# Rebuilding a Nanobody's Grip on a Polyketide Cyclase, One Replacement at a Time

The target is a bacterial protein of the polyketide cyclase/dehydrase family; the sequence used here may be one domain of it. The binder is a nanobody, a single antibody domain that usually grips its target with three loops, CDR1, CDR2 and CDR3. Every structure here is a computed model, and every statement about better or worse binding is a prediction with no measured affinity behind it.

Target sequence: MKSYESSATINATPAQVWAVLTDGANWPNWDSGVTKVEGGIEPGAKIRVTSAASPDRTFPVKVTAMTPHSGMTFSGGMPLGLFRGVRTYTLSSTSDSVTEFRMREEYTGLMLPLIWKSMPDLQPSFDQFASGLKKRVEGGA

Starting nanobody: DVQLQESGGGLVQAGGSLRLSCAASGSINDFAILGWWRQAPGKEREFVARIVYQFGRNLADSVKGRFTISIDSAENTLALQMNRLKPEDTAVYYCFALKLKKYWGQGTQVTVSS

Co-folded model of the target and the binder:
Amino acid sequence: MKSYESSATINATPAQVWAVLTDGANWPNWDSGVTKVEGGIEPGAKIRVTSAASPDRTFPVKVTAMTPHSGMTFSGGMPLGLFRGVRTYTLSSTSDSVTEFRMREEYTGLMLPLIWKSMPDLQPSFDQFASGLKKRVEGGA
Amino acid sequence: DVQLQESGGGLVQAGGSLRLSCAASGSINDFAILGWWRQAPGKEREFVARIVYQFGRNLADSVKGRFTISIDSAENTLALQMNRLKPEDTAVYYCFALKLKKYWGQGTQVTVSS
């Protein structure tokens, strides 16, 4: 299984982190690595995401699971099992005012060997999202 | 079943610019990898630039800073902007796409004169 993961310890409640994380329209306004989110992040929604890494393409993503203050899952990729990315955002409370944020994306599909071999290293962008979320939440945006 | 058609090749003086275009018969946004390879006379086909799904792009070291790869979704085309061209950039340039299999265009000649 091929994957990327990042995390951050955020000095805020899960509700405070969740409010920033699920406000997709404002992702471009902090260091998320995302330049546009079209549509609201809601259970079952189909949204479109544009990242700084691929600014000339938008990508349809489905919000497949969403548990307020706890986590959400996005699913995207190509049809017919050719390629799939499942991204999970997880919030867990370590104390009343501290949240552990984790973002993990797992890749599968018939074309994965060729796609994975050709991908640039995504670790910096995963780290950017986690660090950017932390800064946005802790800075009181 | 996918057809790729390159355009924009030609003769240009060293230091000049060219913009290559590649039209696809299907939606260009459906391809996992889109890119450009080139083949100079007597050499093997070599990688120039590619876009990998939503994850970013790679360019060969020899063209970094000079070439830019992009997608025009409205025109359904893949483009290669080539600036500060050198004689060693002379080659047939091939559009490449990956979906169910690898697809190649017919190629377009780029000739850079000194």
């Amino acid at each position: 299984m091929k994957s990327y993961e990042s995390s951050a310890t955020i000095n805020a409640t899960p509700a405070q982190v969740w409010a920033v994380l699920t406000d997709g329209a404002n992702w471009p306004n902090w260091d998320s690595g995302v330049t546009k989110v079209e549509g609201g992040i809601e259970p079952g929604a189909k949204i479109r995401v544009t990242s700084a890494a691929s600014p000339d393409r938008t990508f349809p993503v489905k919000v497949t699971a969403m548990t307020p203050h706890s986590g959400m899952t996005f699913s995207g990729g190509m049809p017919l099992g050719l390629f799939r990315g499942v991204r999970t955002y997880t919030l867990s409370s370590t104390s009343d005012s501290v949240t552990e944020f984790r973002m993990r994306e797992e890749y599968t599909g018939l074309m994965l060997p060729l796609i994975w071999k050709s991908m640039p290293d995504l670790q910096p962008s995963f780290d950017q999202f986690a660090s950017g979320l932390k800064k946005r939440v802790e800075g009181g945006a | 079943d996918v057809q790729l058609q390159e355009s924009g090749g030609g003769l240009v003086q060293a230091g000049g610019s060219l913009r290559l275009s590649c039209a696809a018969s299907g939606s260009i946004n459906d391809f996992a990898i889109l890119g450009w390879w080139r083949q100079a006379p007597g050499k093997e086909r070599e990688f120039v630039a590619r876009i990998v799904y939503q994850f970013g792009r790679n360019l060969a070291d020899s063209v970094k800073g000079r070439f830019t790869i992009s997608i025009d979704s409205a025109e359904n085309t893949l483009a290669l902007q080539m600036n500060r061209l050198k004689p060693e950039d002379t080659a047939v340039y091939y559009c490449f796409a990956l979906k169910l299999k690898k697809y190649w265009g017919q190629g377009t000649q780029v000739t850079v004169s000194s």

Residues are numbered sequentially along each chain, not by an antibody numbering scheme. Both chains have an arginine at position 57, so watch which one is meant.

In the starting model, CDR2 lies at the center of the interface. Binder F55 reaches a greasy pocket formed by target F83, Y107, M119 and L122. Beside it, V52 rests against target S118, M119 and P120, and Y53 covers target F59, G77, M78 and F83. Binder R57 forms a salt bridge with target D56. CDR1 runs along one side, where the backbones of N29 and F31 hydrogen-bond to target R57 and A32 sits against target M78 and I115. CDR3 adds L98, against target M111 and L114, and L100, against target L82. Two framework residues, I71 and S73, help to hold target D56.

Each trial below tests a replacement on the best design so far, called the baseline.

## Trial 1: K99L

K99 is in CDR3, at the edge of the interface, where its long, positively charged side chain made only slight contact with target M111. The replacement, leucine, is uncharged and greasy.

The modelled interface was neither better nor worse, so the baseline kept K99. Leucine did lightly touch target M78 and L82 as well as M111, and binder F55 picked up a contact with target I115. These additions were small, which may be why a side chain better matched to greasy neighbors brought no predicted benefit.

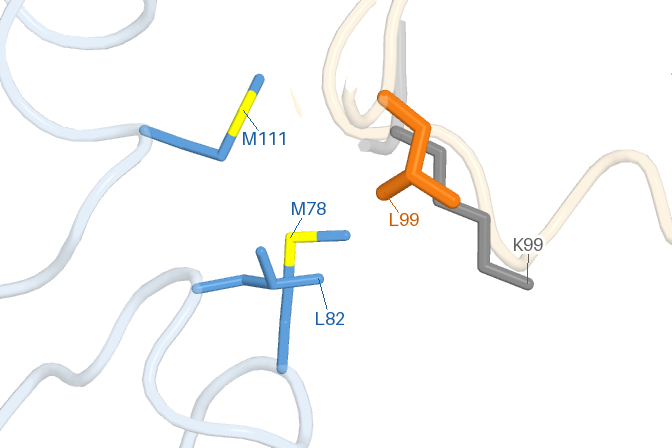
Close-up of K99L, with the old side chain in gray, the new one in orange and target residues M78, L82 and M111 in blue. Throughout, dashed lines are the polar contacts of just the one model drawn; only those that persist from model to model count as bonds in the text.

## Trial 2: I51L

I51 is in CDR2, next to the important V52, but its own side chain only grazed target R57. Leucine has the same size and greasiness, with its branch placed differently.

Predicted affinity stayed level, and I51 remained in the baseline. The slight touch on target R57 was no longer steady in the new model. Losing so little probably cost little, since the position contributed almost nothing directly to the interface.

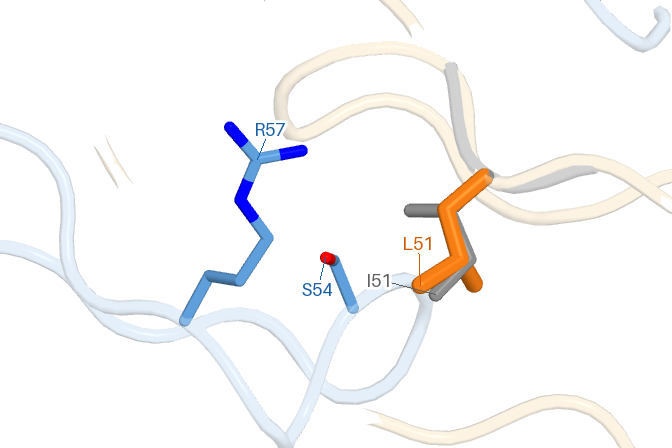
Close-up of I51L, with target residues S54 and R57.

## Trial 3: Y53E

Y53 is a busy CDR2 residue. Its side chain lay against target F59, G77, M78 and F83 and hydrogen-bonded to the backbone of G77, while its own backbone hydrogen-bonded to target R57. Glutamate takes away the aromatic ring and brings in a negative charge.

On paper this looks like a drastic change, yet computed binding was about the same, and the baseline was not updated. Glutamate kept contact with target F83, and the backbone hydrogen bond to R57 remained, joined by one to target S54. The contacts with F59, G77 and M78 were gone. The extra hydrogen bond may offset part of that loss, but the contacts alone do not fully explain such an even result.

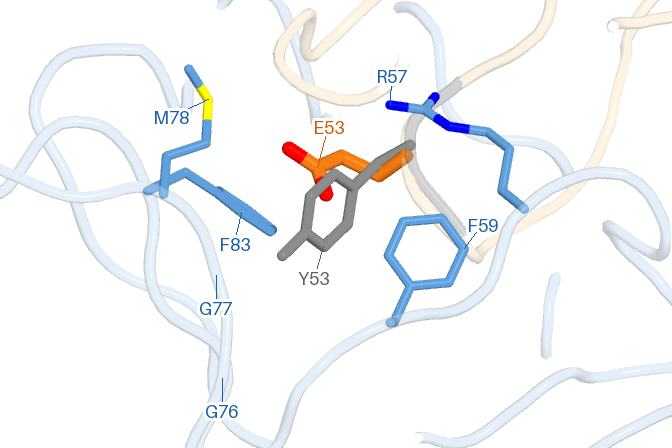
Close-up of Y53E, with target residues R57, F59, G76, G77, M78 and F83.

## Trial 4: L98A

L98, in CDR3, rested against target M111 and L114, two greasy residues on a helix. Alanine is also nonpolar but much smaller, so the replacement gives up most of the side chain.

It is expected to enhance affinity, and L98A became part of the baseline. Alanine itself touched M111 and L114 only lightly. Its neighbors did more: binder A32 now met target M111, I33 met L114, and V52 met I115. A plausible reading is that the smaller side chain left room for these residues to settle closer to the helix, so that a local loss was repaid elsewhere.

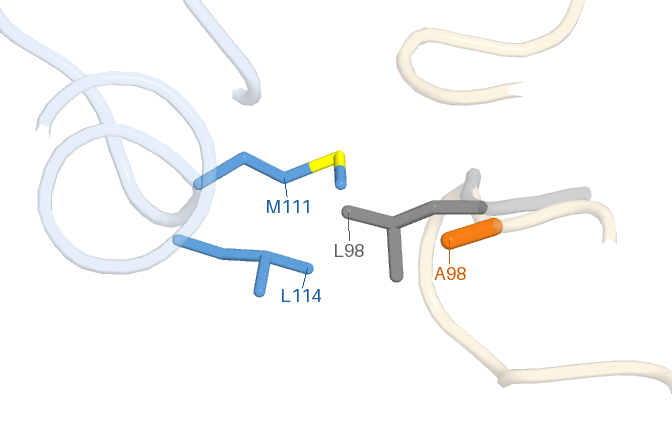
Close-up of L98A, with target residues M111 and L114.

## Trial 5: F55W

F55 was the deepest anchor of CDR2, surrounded by target F83, Y107, I115, M119 and L122. Tryptophan is aromatic too, but larger, with a second fused ring.

A large loss was predicted, and F55 stayed in the baseline. The model no longer placed the nanobody with any confidence, so there are no dependable new contacts to describe. The likely problem is size: a pocket already filled by phenylalanine may have no space for the bulkier tryptophan.

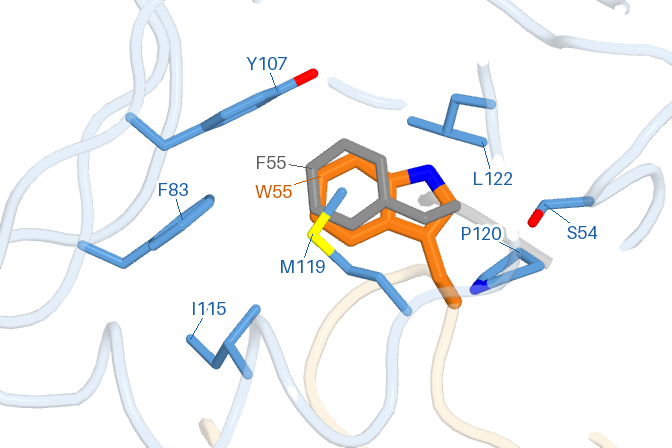
Close-up of F55W, with target residues S54, F83, Y107, I115, M119, P120 and L122.

## Trial 6: K99L

The same replacement as in Trial 1 was tested again, now on a baseline carrying L98A. In this setting K99 lay more firmly against the target, touching M78 and L82.

Once more the prediction showed no real difference, and lysine stayed. Leucine kept both contacts and added target M111, but binder A32 lost its contacts with M78 and M111. The trade may explain the even outcome: what position 99 gained, its CDR1 neighbor gave up.

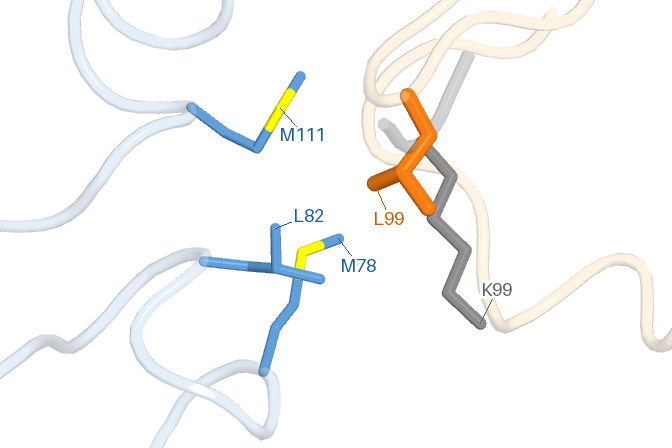
Close-up of K99L on the updated baseline, with target residues M78, L82 and M111.

## Trial 7: G56L

G56 comes right after F55 in CDR2. Having no side chain, it made only slight contact with target A53 and P120. Leucine puts a sizeable greasy group at this spot.

The modelled interface deteriorated severely, and the baseline kept its glycine. As with F55W, the predicted placement of the binder became unreliable, so new contacts cannot be read from it. Bulk is again the likeliest cause, because a side chain here has to fit where there was none before, in a loop that must also deliver F55 to its pocket.

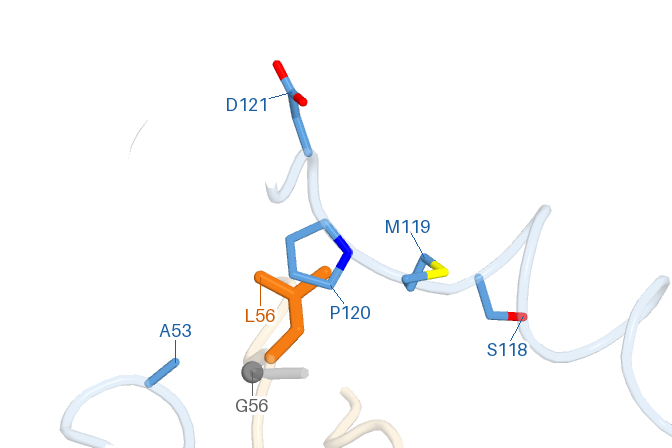
Close-up of G56L, with the variant laid onto the earlier design's pose and target residues A53, S118, M119, P120 and D121.

## Trial 8: V52A

V52, in the middle of CDR2, lay against target I115, S118 and M119. Alanine is a smaller nonpolar residue, so this replacement trims the side chain without changing its character.

It is expected to reduce affinity, and V52 was retained. Alanine still met S118 and M119 but no longer reached I115, and binder A32 lost its contact with target M111. The simplest inference is that valine's extra bulk fills space against the greasy helix that alanine leaves empty.

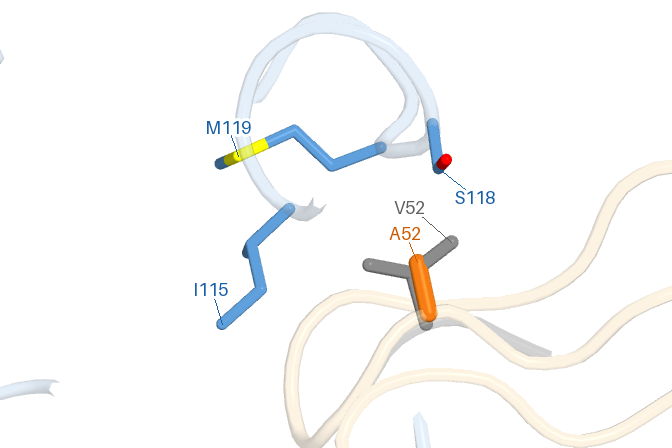
Close-up of V52A, with target residues I115, S118 and M119.

## Trial 9: I51V

Position 51 came up again, this time with valine, which is slightly smaller than isoleucine and has a similar shape. As before, I51 did no more than graze target R57.

Computed binding held steady, and isoleucine remained. Valine made the same light contact. With two greasy replacements now giving level results, this position seems tolerant of small changes in nonpolar shape, probably because it does so little at the interface.

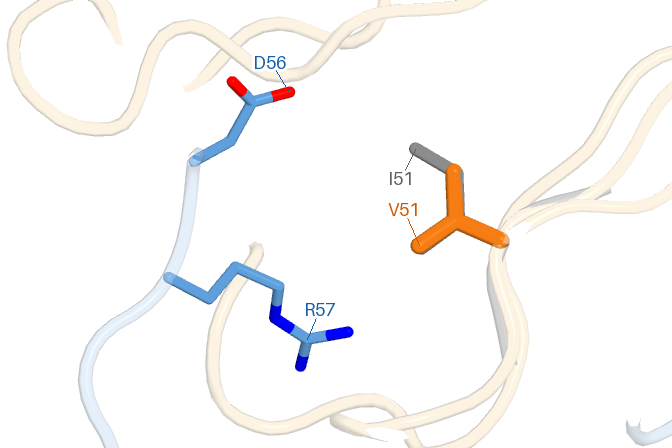
Close-up of I51V, with target residues D56 and R57.

## Trial 10: A32S

A32 is a CDR1 residue enclosed by target M78, M111 and I115, all greasy. Serine is close to alanine in size but carries a polar hydroxyl group.

The prediction was a loss, so alanine was kept. Serine still touched M78 and I115 but not M111, and binder V52 lost its contact with I115. Polarity is the likely culprit, since a hydroxyl group has little to gain among greasy side chains.

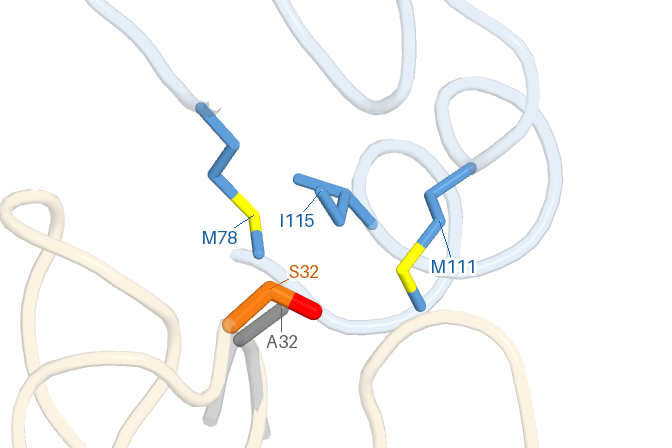
Close-up of A32S, with target residues M78, M111 and I115.

## Trial 11: Q54S

Q54 sits in CDR2 between Y53 and F55, with its side chain against target F59. Serine is polar as well, but considerably shorter.

Here computed binding went up by a wide margin, and Q54S joined L98A in the baseline. Serine still touched F59. Around it, the backbone of binder A32 formed a hydrogen bond to target R57, F55 gained contact with target P120, and K102 reached target L114. One interaction disappeared, the hydrogen bond from the side chain of binder S73 to the backbone of target D56. A shorter side chain may let CDR2 sit more comfortably, though the contacts do not fully account for so large a gain.

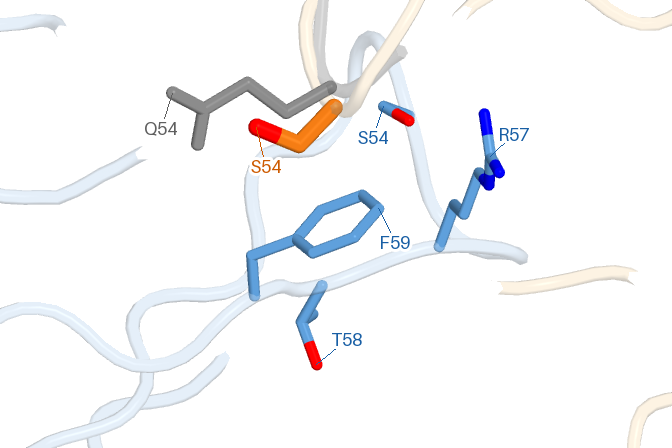
Close-up of Q54S, with target residues S54, R57, T58 and F59.

## Trial 12: D30S

D30 is in CDR1, at the fringe of the interface, with only light contact to target M78. Serine removes its negative charge and shortens it a little.

Predicted affinity did not move, and D30 was left in place. Serine made the same faint contact with M78. The charge seems to matter little here, probably because the side chain is hardly engaged.

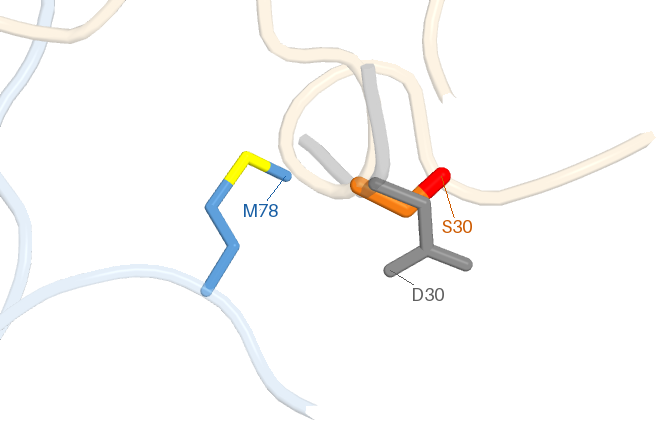
Close-up of D30S, with target residue M78.

## Trial 13: A32P

At A32, the backbone now hydrogen-bonded to target R57 while the side chain lay against target M78, M111 and I115. Proline is nonpolar, like alanine, but larger, and its ring stiffens the backbone.

The two versions came out even, so alanine stayed. Proline preserved every one of those contacts. Binder N29 gained a side-chain hydrogen bond to target R57, while K102 lost its contact with L114. Set beside the loss predicted for serine, this suggests that a nonpolar residue is what the spot needs, and that modest extra size is acceptable.

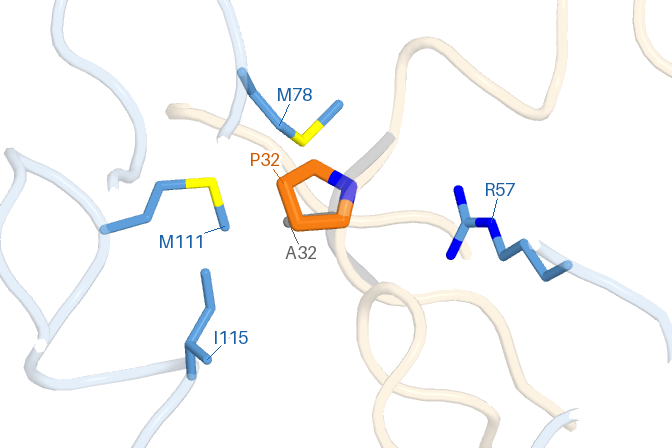
Close-up of A32P, with target residues R57, M78, M111 and I115.

## Trial 14: F31E

F31, in CDR1, contributed a hydrogen bond from its backbone to target R57; its aromatic side chain had no notable contact. Glutamate exchanges the ring for a negatively charged group.

The replacement is expected to reduce affinity, and F31 was kept. The backbone hydrogen bond survived, so the listed contacts do not explain the drop. One might have hoped for attraction between glutamate and the positive charge of target R57, but no such side-chain contact appeared. Possibly the charge is simply unwelcome in this setting.

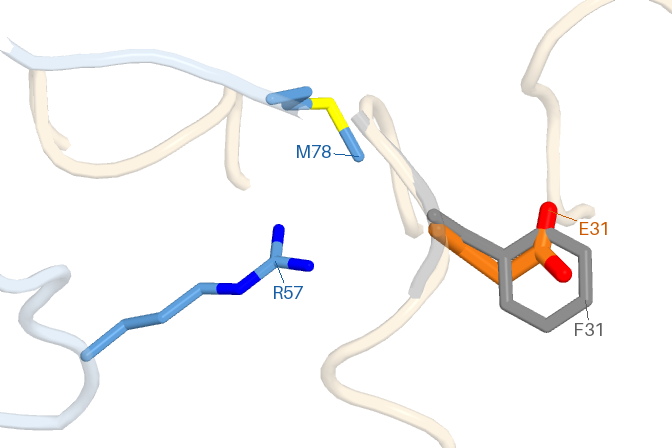
Close-up of F31E, with target residues R57 and M78.

## Trial 15: F31V

The same position was then given valine, which also lacks the ring but is nonpolar and uncharged. The backbone hydrogen bond to target R57 was again the contact at stake.

This time the predicted affinity was on a par with the baseline, which still kept F31. The hydrogen bond was intact. Taken with the glutamate result, this suggests that the aromatic ring is not essential, and that the added charge was the more likely source of the trouble.

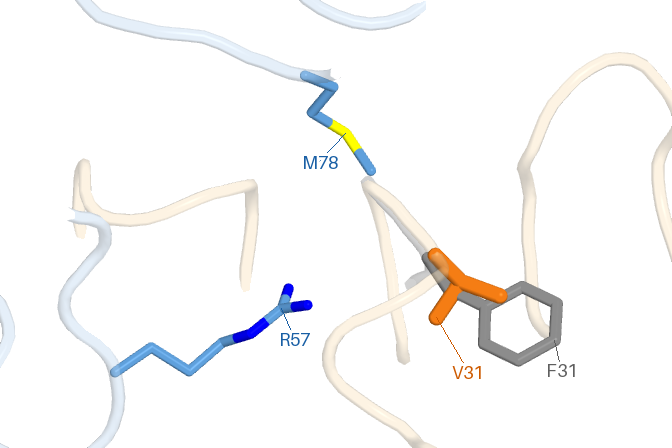
Close-up of F31V, with target residues R57 and M78.

## Trial 16: N58V

N58 lies near the end of CDR2. Its side chain hydrogen-bonded to the backbone of target S118 and rested against target P120. Valine cannot make that hydrogen bond but offers a compact, greasy surface.

The modelled interface improved, and N58V entered the baseline alongside L98A and Q54S. Valine kept the contact with P120 and gave up the hydrogen bond. A nonpolar side chain probably suits the proline better, and asparagine's hydrogen bond may have been worth little once the cost of pulling a polar group out of water is counted.

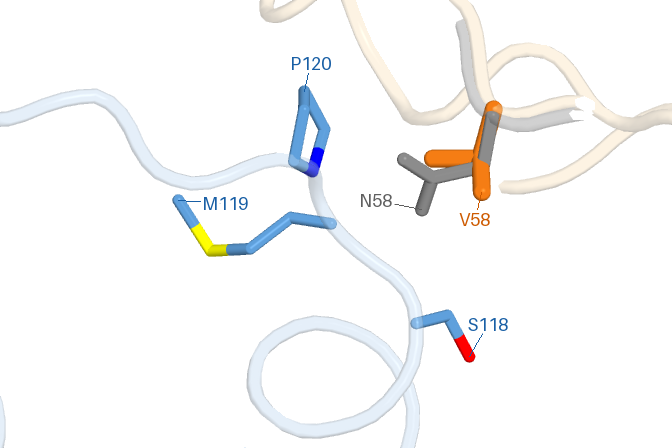
Close-up of N58V, with target residues S118, M119 and P120.

## Trial 17: D30I

D30 was tried once more, with isoleucine in place of aspartate. This swaps a charged group for a larger, greasy one at a position that only brushed target M78.

No meaningful change was predicted, and aspartate remained. Isoleucine touched M78 just as lightly, so its greasy surface found little to work with. Neither a small polar residue nor a bulky nonpolar one shifted the prediction here.

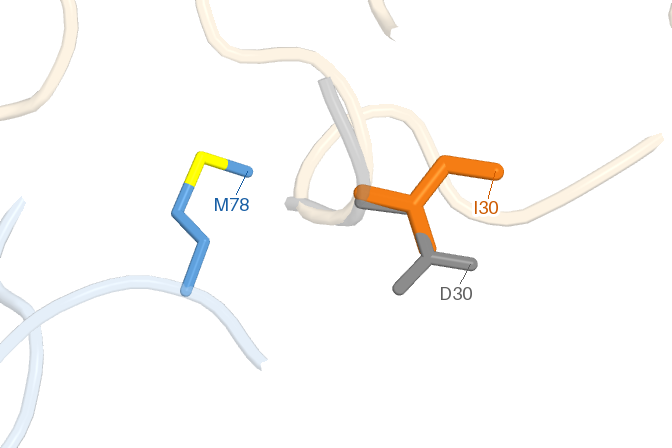
Close-up of D30I, with target residue M78.

## Trial 18: L100K

L100, in CDR3, lay against target L82 and L110. Lysine is long and flexible but ends in a positive charge.

Computed binding was essentially unchanged, and the baseline kept leucine. Lysine lost both leucine contacts and only lightly touched target M111. A clearer penalty would have been reasonable to expect, and the contacts do not show why there was none. Perhaps this edge of the interface carries little of the predicted binding.

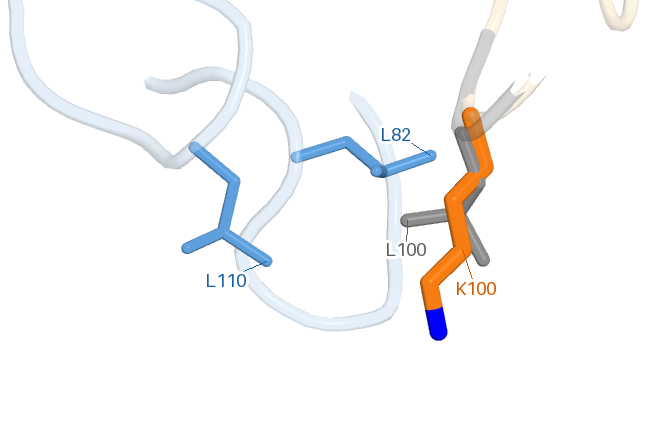
Close-up of L100K, with target residues L82 and L110.

## The final design

The best design carries three replacements, L98A, Q54S and N58V, and its predicted affinity is far better than that of the starting nanobody.

Final nanobody: DVQLQESGGGLVQAGGSLRLSCAASGSINDFAILGWWRQAPGKEREFVARIVYSFGRVLADSVKGRFTISIDSAENTLALQMNRLKPEDTAVYYCFAAKLKKYWGQGTQVTVSS

In its model, which is a confident one, F55 touches target F83, Y107, I115, M119, P120 and L122. V52 and A32 line the neighboring greasy surface, and the backbones of I28, F31 and A32 hydrogen-bond to target R57. The salt bridge between binder R57 and target D56 is still present.

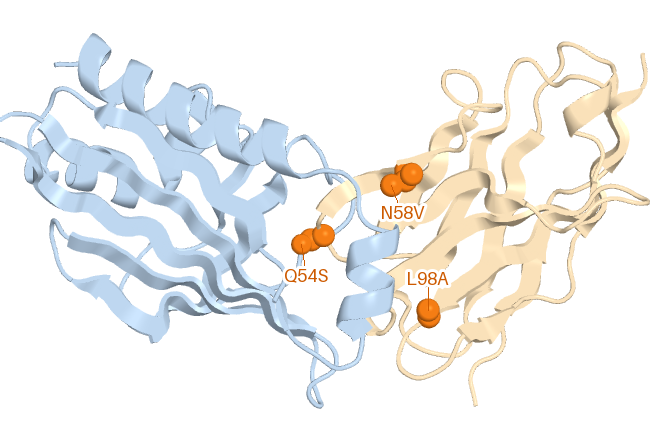
The whole final complex, with the target in pale blue, the binder in pale orange and the side chains that differ from the start as orange spheres.

## What this target wants from a binder

The predictions favor a nanobody that presses a compact, mostly nonpolar CDR2 against the target's greasy surface. Position 55 is the anchor. It wants phenylalanine, and the larger tryptophan was predicted to be very costly. Position 56 should stay glycine, as leucine there was just as damaging. Position 52 favors valine over the smaller alanine, and position 58 favors valine over asparagine, next to target P120. At position 54, a short serine was strongly preferred to glutamine.

CDR1 supports this core. Position 32 needs a small nonpolar residue: alanine and proline were predicted to do equally well, while serine was worse. Position 31 accepts phenylalanine or valine but not glutamate, so a negative charge is best avoided there.

In CDR3, alanine at position 98 was favored over leucine, a reminder that a smaller side chain can help if its neighbors make better contact as a result. Positions 30, 51 and 99 tolerated every replacement tried, and positions 53 and 100 each tolerated the single one tested, even though contacts were lost. Those positions offer some freedom, but one neutral prediction is thin evidence that anything will do.

The broader lesson is to fill the greasy surface without overfilling it. Here the worst predicted losses came from adding bulk in the tightest part of CDR2, and the gains came from side chains that were smaller or less polar. Counting contacts at the changed residue alone would have missed much of that.